Tuning a minibinder against a MarR family regulator

The starting design is a 63-residue minibinder with three helices, modelled against a MarR family transcriptional regulator from Sphingomonadaceae. None of the binders described here has been made or assayed, so every structure and every effect on binding is a prediction.

Target sequence: MLDDAGRRRIGSRRPAAKGAARRAGASGEPVPVLAKTGELAATLRRQVGFQLGRAMGASFQAFSVLVDDKGLRAGHYAVLQVISDHPGISQTQLSLAVGRDKTTLTPLLKEMERGGLIARHDHPTDRRSRLLDLTALGRKKLSILAACAARHERQLDAILGDGERAALLALLNKVADGLTLAGDDGDEATDEA

Starting binder sequence: MELMNEKELKELAKYLTKKAKEFYKHEVPYKEIKAFFKKAREKVKDDPLALQVVNFVEFKYFN

A model of the two together, with the target as the first chain:
């Protein structure tokens, strides 16, 4: 009868309680999971910040399904696309363009180079810079990933109504740009706080 | 299932981040990485904050 009655009732003398329920239980409150899971989700869904994360997770999973069906990785797409658009881009420039720091980007690029998707070359005048280009295989895989991305965009369009794509993009850009500009004003105060 | 409190959510994020970095360090096959996060999502499917933590970590490290 673990689930039903509520929970334990406590005196000053011993651990075991007679059943009946319950209870202000051990902490005096009911178990939140049984009573509040749906309401917590509803409360969080009214918050724009939570919904941005939820939509991102759902979109990534849906895109990953399409990409996995082709035997590819979603994580390669942005990297291949940026290198395709900017042949000879440095790893530092790529890190900024895709928004990934060195601790995750370096091993991803190593894996992609080992897999034959990209090639690295020494910078002709800066020996510490490695420049990145796509291989023929990398271009072929990027074409497949781009088709998966286009299919994912059509899934989103099927969910959205007329005009809602443009409106959603405008609102997402407004939020992202507004928060980025606000956070970028501080010139140097980061260490002084 | 009992919802995670703030301390438990932080510990989950820390654990998953550590696992993600280990997957890169040990060059774990991508299919195993996907299986790990699929299992993690199933364990927390009824906890909306924990589910968001799992999805965020996977997105940050493997998108």
């Amino acid at each position: 009868m673990l689930d039903d009655a509520g929970r334990r009732r406590i005196g000053s003398r011993r651990p075991a309680a007679k059943g009946a329920a319950r209870r202000a239980g051990a902490s005096g409150e009911p178990v939140p999971v049984l009573a509040k899971t749906g309401e917590l989700a509803a409360t969080l869904r009214r918050q724009v910040g939570f919904q941005l994360g939820r939509a991102m997770g759902a979109s990534f999973q849906a895109f990953s399904v399409l990409v996995d069906d082709k035997g590819l990785r979603a994580g390669h797409y942005a990297v291949l696309q940026v290198i395709s658009d900017h042949p000879g881009i440095s790893q530092t420039q790529l890190s900024l363009a895709v928004g990934r720091d060195k601790t995750t980007l370096t091993p991803l690029l190593k894996e992609m180079e080992r897999g034959g998707l990209i090639a690295r070359h020494d910078h002709p005048t800066d020996r510490r810079s490695r420049l990145l280009d796509l291989t023929a295989l990398g271009r072929k895989k990027l074409s497949i990933l781009a088709a998966c991305a286009a299919r994912h965009e059509r899934q989103l369009d099927a969910i959205l109504g007329d005009g809602e794509r443009a409106a959603l993009l405008a609102l997402l850009n407004k939020v992202a740009d507004g928060l980025t500009l606000a956070g970028d004003d501080g010139d140097e105060a980061t260490d002084e706080a | 299932m009992e919802l995670m409190n703030e301390k438990e959510l932080k510990e989950l994020a820390k654990y998953l981040t550590k696992k993600a970095k280990e997957f890169y360090k040990h060059e774990v096959p991508y299919k195993e990485i996907k299986a790990f996060f699929k299992k993690a999502r199933e364990k927390v499917k009824d906890d909306p904050l924990a589910l968001q933590v799992v999805n965020f970590v996977e997105f940050k490290y493997f998108n």

Helix 3 supplies most of the interface. At one end, binder Pro48 and Leu49, joined by Leu3, cover a hydrophobic patch formed by target Leu40, Ala41, Leu44 and Phe50. Further along, binder Phe59 rests on target Met56 and Phe60, while binder Glu58 and Arg41 hydrogen bond to target Gln61. The binder's last residues use their backbone to hold target Gly75 and Arg100. Nearby, binder Tyr24, Glu27 and Tyr30 meet target Arg100, Arg114 and Arg73, respectively.

Each mutant is built from and compared with the reference, meaning the best design so far. All substitutions are in the binder.

1. Q: What does Tyr30→Gln/Gln52→Leu/Tyr61→His/Asn63→Val do? Tyr30 lies against target Arg73, and Gln52 hydrogen bonds to the backbone of target Phe50. Tyr61 and Asn63 touch target Thr104 and Phe60, respectively, and both bond to target Arg100 through their backbone. A: The set is predicted to be severely damaging. The mutant has no reliable placement on the target, so there are no new contacts to read. Leucine cannot make a side-chain hydrogen bond, which may matter at position 52, but any of the four substitutions could be responsible.

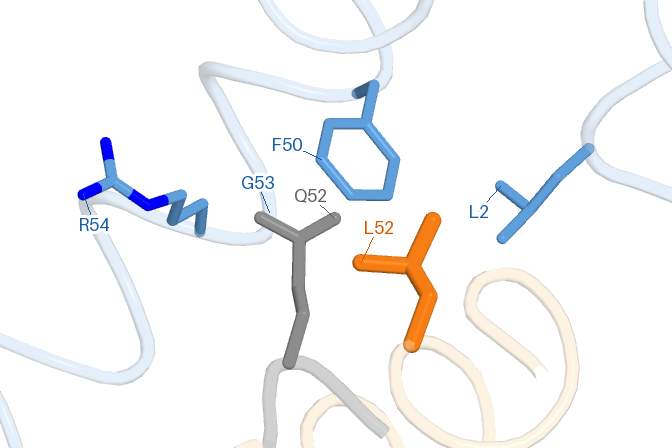
Gln52→Leu beside target Phe50, Gly53 and Arg54, with the old side chain in gray, the new one in orange and target residues in blue. In every panel, a dashed line is a polar contact in that particular model; the discussion ignores those that don't recur across predictions.

2. Q: How about Glu27→Gly/Lys60→Ser? Glu27, in the loop after helix 1, forms a salt bridge with target Arg114, while Lys60 in helix 3 has no lasting target contact. A: This pair is also predicted to be highly damaging, and its binding pose is uncertain. Glycine removes the acid needed for the bridge and may loosen the loop, though serine could also weaken helix 3.

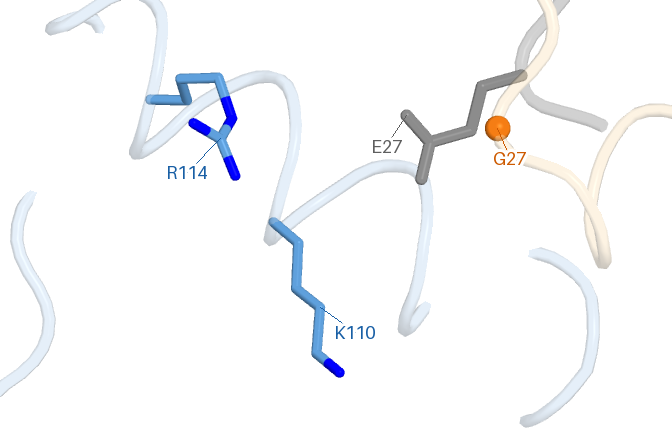
Glu27→Gly with target Lys110 and Arg114.

3. Q: What happens with Gln52→Asn/Phe62→Glu, both in helix 3? Gln52 sits on target Phe50 and Gly53, bonding to the former's backbone, and Phe62 shares a backbone hydrogen bond with target Gly75. A: The pair is predicted to be advantageous and becomes the reference. Both positions keep those contacts, and Glu62 adds a salt bridge to target Arg73. As the binder shifts, its Tyr24 and Tyr30 gain hydrogen bonds to target Arg73 and Asp68, respectively, while Asn63 loses its bond to target Arg100. Placing an acid beside an arginine is a plausible source of the gain, although Asn52 may contribute.

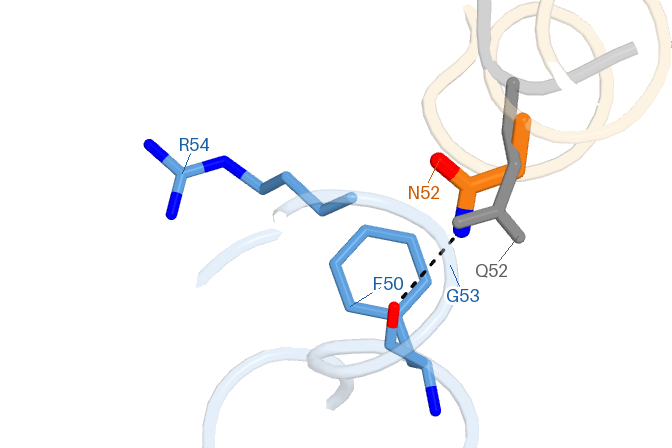
Gln52→Asn with target Phe50, Gly53 and Arg54.

4. Q: How does Lys43→Ser/Phe59→Tyr fare? Lys43 in helix 2 has no regular partner on the target, and Phe59 leans on target Met56 and Phe60. A: It is predicted to be strongly damaging. Tyr59 keeps the same neighbours and Ser43 gains none, but the binder moves. Although Glu62 draws closer to the target, hydrogen bonds are lost from Tyr24 to target Arg100 and from Asn52 to target Phe50. The cost may lie in that movement more than in the local fit of either side chain.

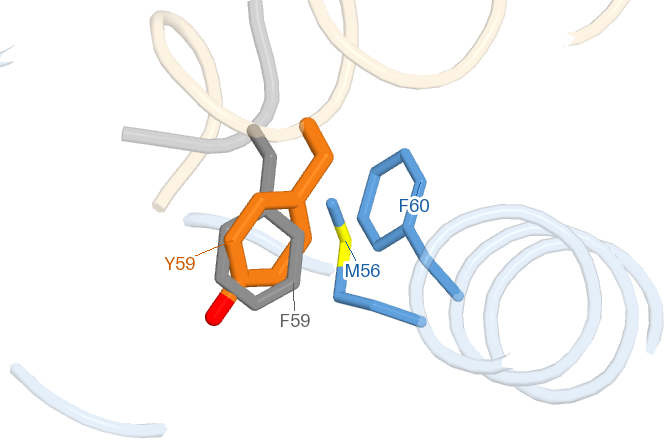
Phe59→Tyr with target Met56 and Phe60.

5. Q: What is the effect of Phe56→Leu/Asn63→Leu? Binder Phe56 in helix 3 contacts target Met56, and the terminal Asn63 contacts target Phe60. A: The two leucines are predicted to be very damaging together. Leu56 meets target Gly53 instead, and Leu63 only grazes target Phe60 and Arg73. Binder Pro48 leaves target Leu44 and Phe50, and Asn52 loses its hydrogen bond, suggesting that helix 3 is less well seated despite some new contacts.

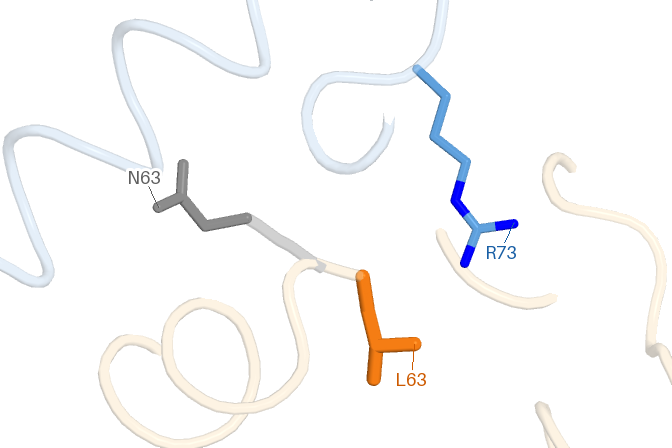
Asn63→Leu near target Arg73, with the old binder overlaid on the new pose.

6. Q: What follows from Tyr30→Gln/Arg41→Asp in helix 2? Tyr30 bonds to target Asp68 and lies against target Arg73, while Arg41 bonds to target Gln61. A: The combination is predicted to be severely damaging. Gln30 still touches the arginine but no longer bonds to the aspartate, and Asp41 holds nothing steadily. Binder Glu27 also loses a salt bridge to target Lys110. Both replacements are shorter and probably lack the reach of the originals.

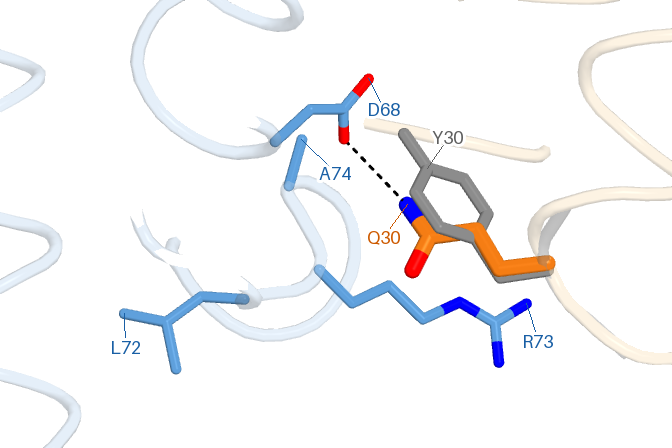
Tyr30→Gln with target Asp68, Leu72, Arg73 and Ala74, the old binder superimposed on the new pose.

7. Q: And Asp46→Asn/Phe59→His? Asp46, in the loop before helix 3, just brushes target Thr37, while Phe59 covers target Met56 and Phe60. A: This mutant is predicted to be tolerated, about level with the reference, which stays in place. The pose shifts, but both new residues keep the old contacts. Histidine's flat ring seems able to stand in for phenylalanine here.

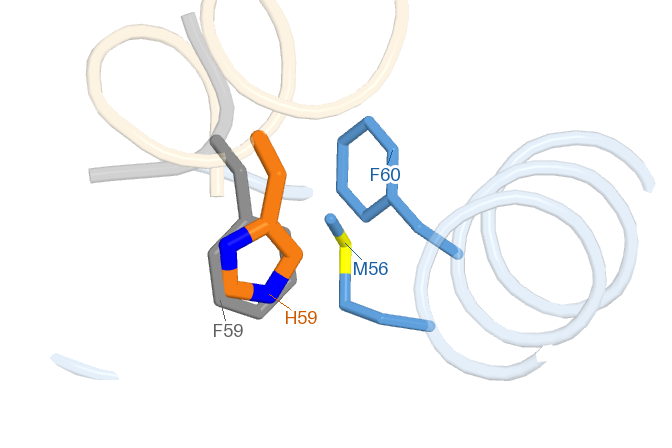
Phe59→His with target Met56 and Phe60.

8. Q: What comes of Lys43→Ser/Leu49→Arg/Phe59→Tyr/Asn63→His? Lys43 has no steady partner, Leu49 touches target Leu44 and Phe50, Phe59 touches target Met56 and Phe60, and Asn63 also meets target Phe60. A: These four are predicted to be advantageous, and all enter the reference. The pose adjusts, yet each position keeps its partners, so the contacts do not explain the gain. Arginine's long aliphatic stem can pack much as leucine does, and histidine may suit an aromatic neighbour. Since mutant 4 carries the other two substitutions alone, the turnaround traces to Arg49, His63 or both.

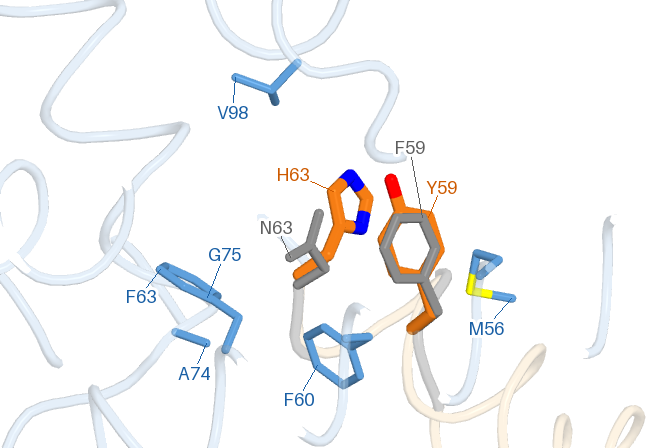
Asn63→His and Phe59→Tyr with target Met56, Phe60, Phe63, Ala74, Gly75 and Val98.

9. Q: What does Lys14→Glu/Lys31→Glu do? These lysines sit in helices 1 and 2, and neither has a persistent target contact. A: The double charge reversal is predicted to be advantageous and is carried forward as the reference. Neither glutamate engages the target steadily, so direct contacts offer no explanation. A more negative binder may better complement the basic residues at the site, or suffer less repulsion among its own lysines.

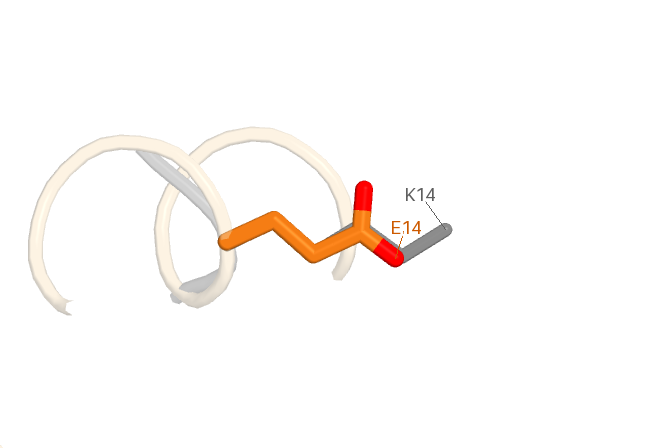
Lys14→Glu, with no target residue near enough to draw.

10. Q: How does Glu27→Tyr/Tyr30→Gln/Tyr61→Arg/Glu62→Lys turn out? Glu27 pairs with target Lys110 and Arg114, and Tyr30 with target Asp68 and Arg73. Tyr61 contacts target Arg100 and Thr104, and Glu62 holds target Arg73 and Gly75. A: It is predicted to be heavily damaging, and no dependable pose emerges. Removing two acids and adding two bases opposite a positive surface probably replaces attraction with repulsion, though the individual effects cannot be separated.

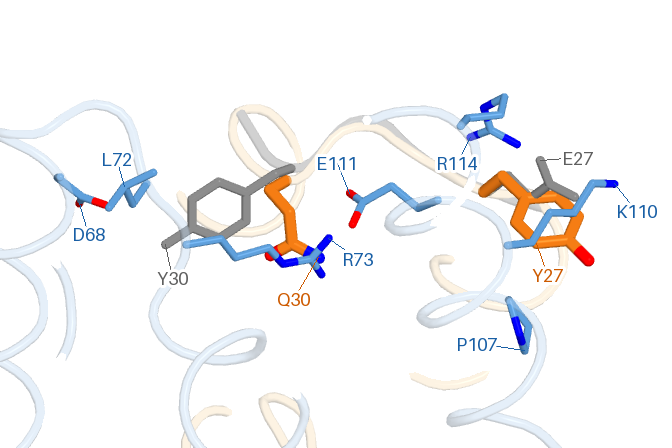
Glu27→Tyr and Tyr30→Gln, placed on the earlier design's pose, near target Asp68, Arg73, Lys110 and Arg114.

11. Q: What about Tyr24→Phe/Tyr61→Trp? Tyr24 in helix 1 bonds to target Arg73 and Arg100 while resting on target Thr104, Pro107 and Leu108. Tyr61 touches target Thr104, and its backbone bonds to target Arg100. A: These aromatic swaps are predicted to be damaging. Phe24 retains much of the packing but, lacking a hydroxyl, loses the hydrogen bonds. Trp61 only skims target Arg73 and Arg100, and binder Tyr30 loses its bond to target Asp68. The missing hydroxyl and the bulkier ring may both play a part.

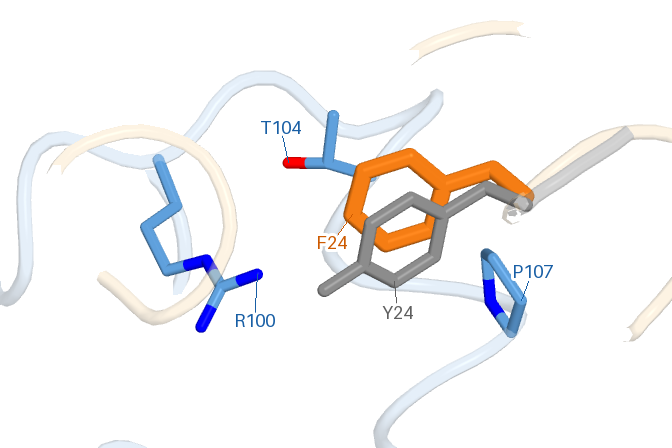
Tyr24→Phe with target Arg100, Thr104 and Pro107, the old binder overlaid on the new pose.

12. Q: What is the result of Asn55→Gln/Tyr59→Asn? Midway along helix 3, Asn55 lies over target Gly57, and Tyr59 over target Met56 and Phe60. A: The pair is predicted to be damaging. Both replacements keep the same partners in a shifted pose, leaving the cause unclear. Asparagine may cover the hydrophobic surface less well than a ring, or the longer glutamine may fit awkwardly.

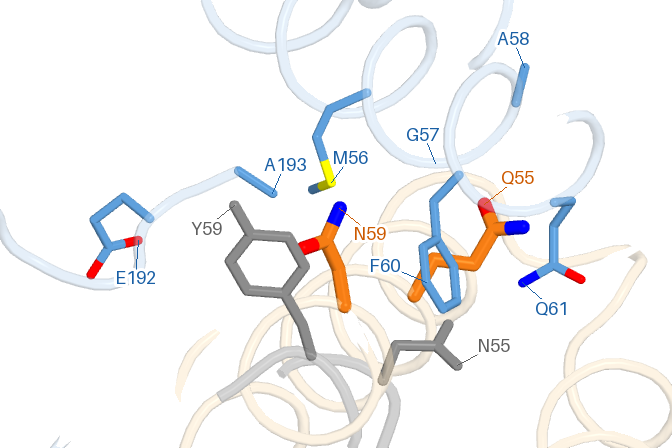
Asn55→Gln and Tyr59→Asn with target Met56, Gly57, Phe60 and Gln61.

13. Q: Where does Lys34→Met/Tyr61→Glu lead? Lys34 in helix 2 forms a salt bridge with target Asp68, and Tyr61 contacts target Thr104 and Arg100. A: This mutant is predicted to be strongly damaging. Met34 still touches the aspartate but has no charge to pair with it, and binder Tyr30 loses its bond there too. Glu61 keeps the backbone bond to target Arg100 but gives up target Thr104. Those losses probably outweigh any benefit from extra negative charge.

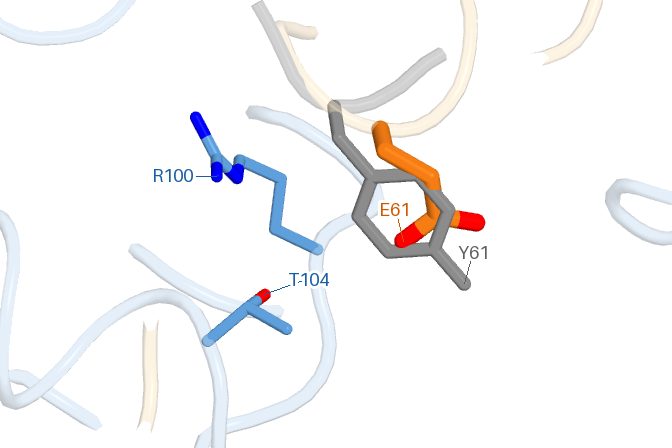
Tyr61→Glu with target Arg100 and Thr104.

14. Q: How does Met1→Trp/Tyr59→Asn compare? Met1 makes glancing contact with target Val33, while Tyr59 sits on target Met56 and Phe60. A: It is predicted to be very damaging. Trp1 finds no stable partner, Asn59 keeps the old neighbours, and binder Lys34 no longer rests against target Asp68. Asn59 also appears in mutant 12, which hints that a ring is preferable, although neither mutant isolates it.

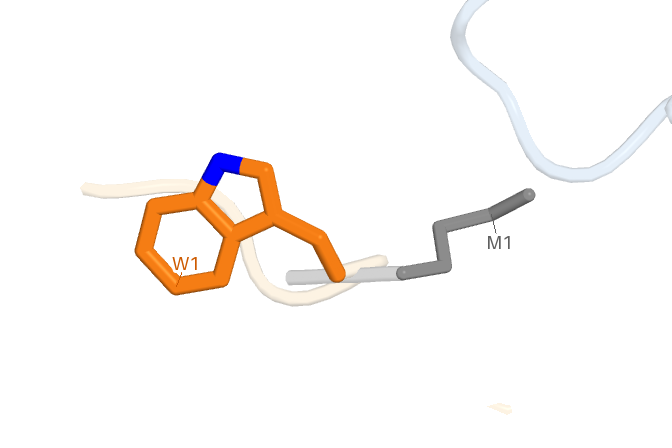
Met1→Trp, with the old binder superimposed on the new pose and no target residue near enough to draw.

15. Q: What happens with Glu2→Asp/Lys7→Arg/Lys34→Glu/Glu62→Asp? Glu2 and Lys7 have no lasting target contacts, Lys34 pairs with target Asp68, and Glu62 holds target Arg73 and Gly75. A: Together they are predicted to be severely damaging. Asp2 and Arg7 remain unengaged, and Asp62 preserves the salt bridge and backbone bond. Glu34, however, puts a negative charge beside target Asp68, and hydrogen bonds are lost from Tyr30 to that aspartate and from Tyr24 to target Arg100. Repulsion is the likeliest cause, though the other substitutions may share the blame.

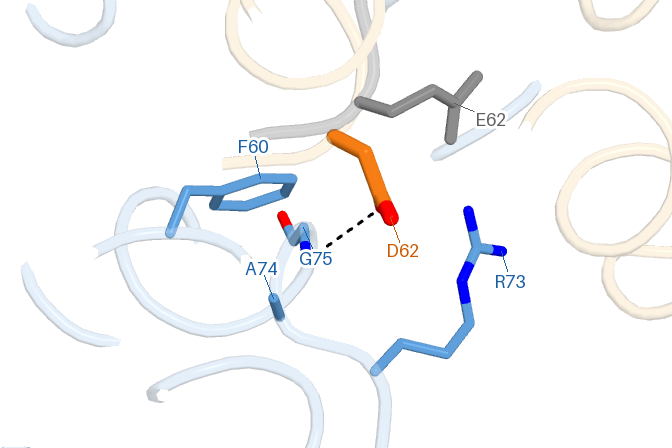
Glu62→Asp with target Phe60, Arg73, Ala74 and Gly75.

The best design overall is mutant 9, which is predicted to be far better than the start and has a confidently modelled interface. It carries Lys14→Glu/Lys31→Glu/Lys43→Ser/Leu49→Arg/Gln52→Asn/Phe59→Tyr/Phe62→Glu/Asn63→His.

Final binder sequence: MELMNEKELKELAEYLTKKAKEFYKHEVPYEEIKAFFKKARESVKDDPRALNVVNFVEYKYEH

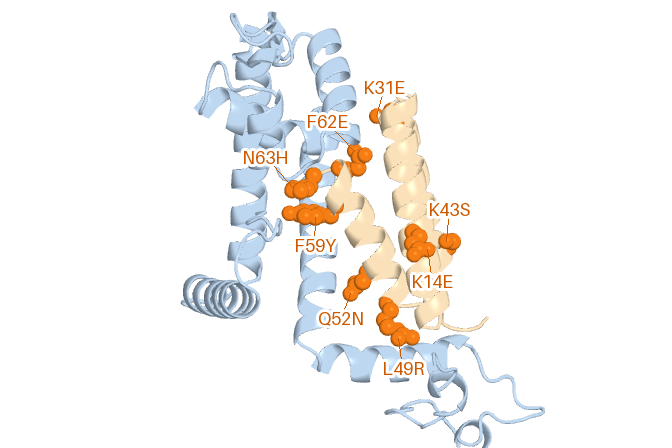
The whole final complex, with the target in pale blue, the binder in pale orange and side chains that differ from the start as orange spheres.

For this target, the predictions favor a helix 3 seated along the hydrophobic surface. Binder Pro48 and Arg49 cover the patch around target Leu44, an amide at position 52 bonds to the backbone of target Phe50, and rings at positions 56, 59 and 63 lie over target Met56 and Phe60.

Around that core, they favor matched charges and polar side chains with enough reach. That means acids at binder positions 27 and 62 for target Lys110, Arg114 and Arg73, Lys34 for target Asp68, and Arg41 for target Gln61. Tyrosines suit positions 24 and 30, where they both pack and hydrogen bond, and position 61, beside target Thr104. Outside the contact surface, glutamates at 14 and 31 are favored as a pair.

Because the substitutions come in groups, these preferences are inferences. With that caution, the predictions argue against removing the interface acids, placing an acid beside target Asp68, shortening the side chains at 30 and 41, or trading the interface rings for smaller side chains without a ring.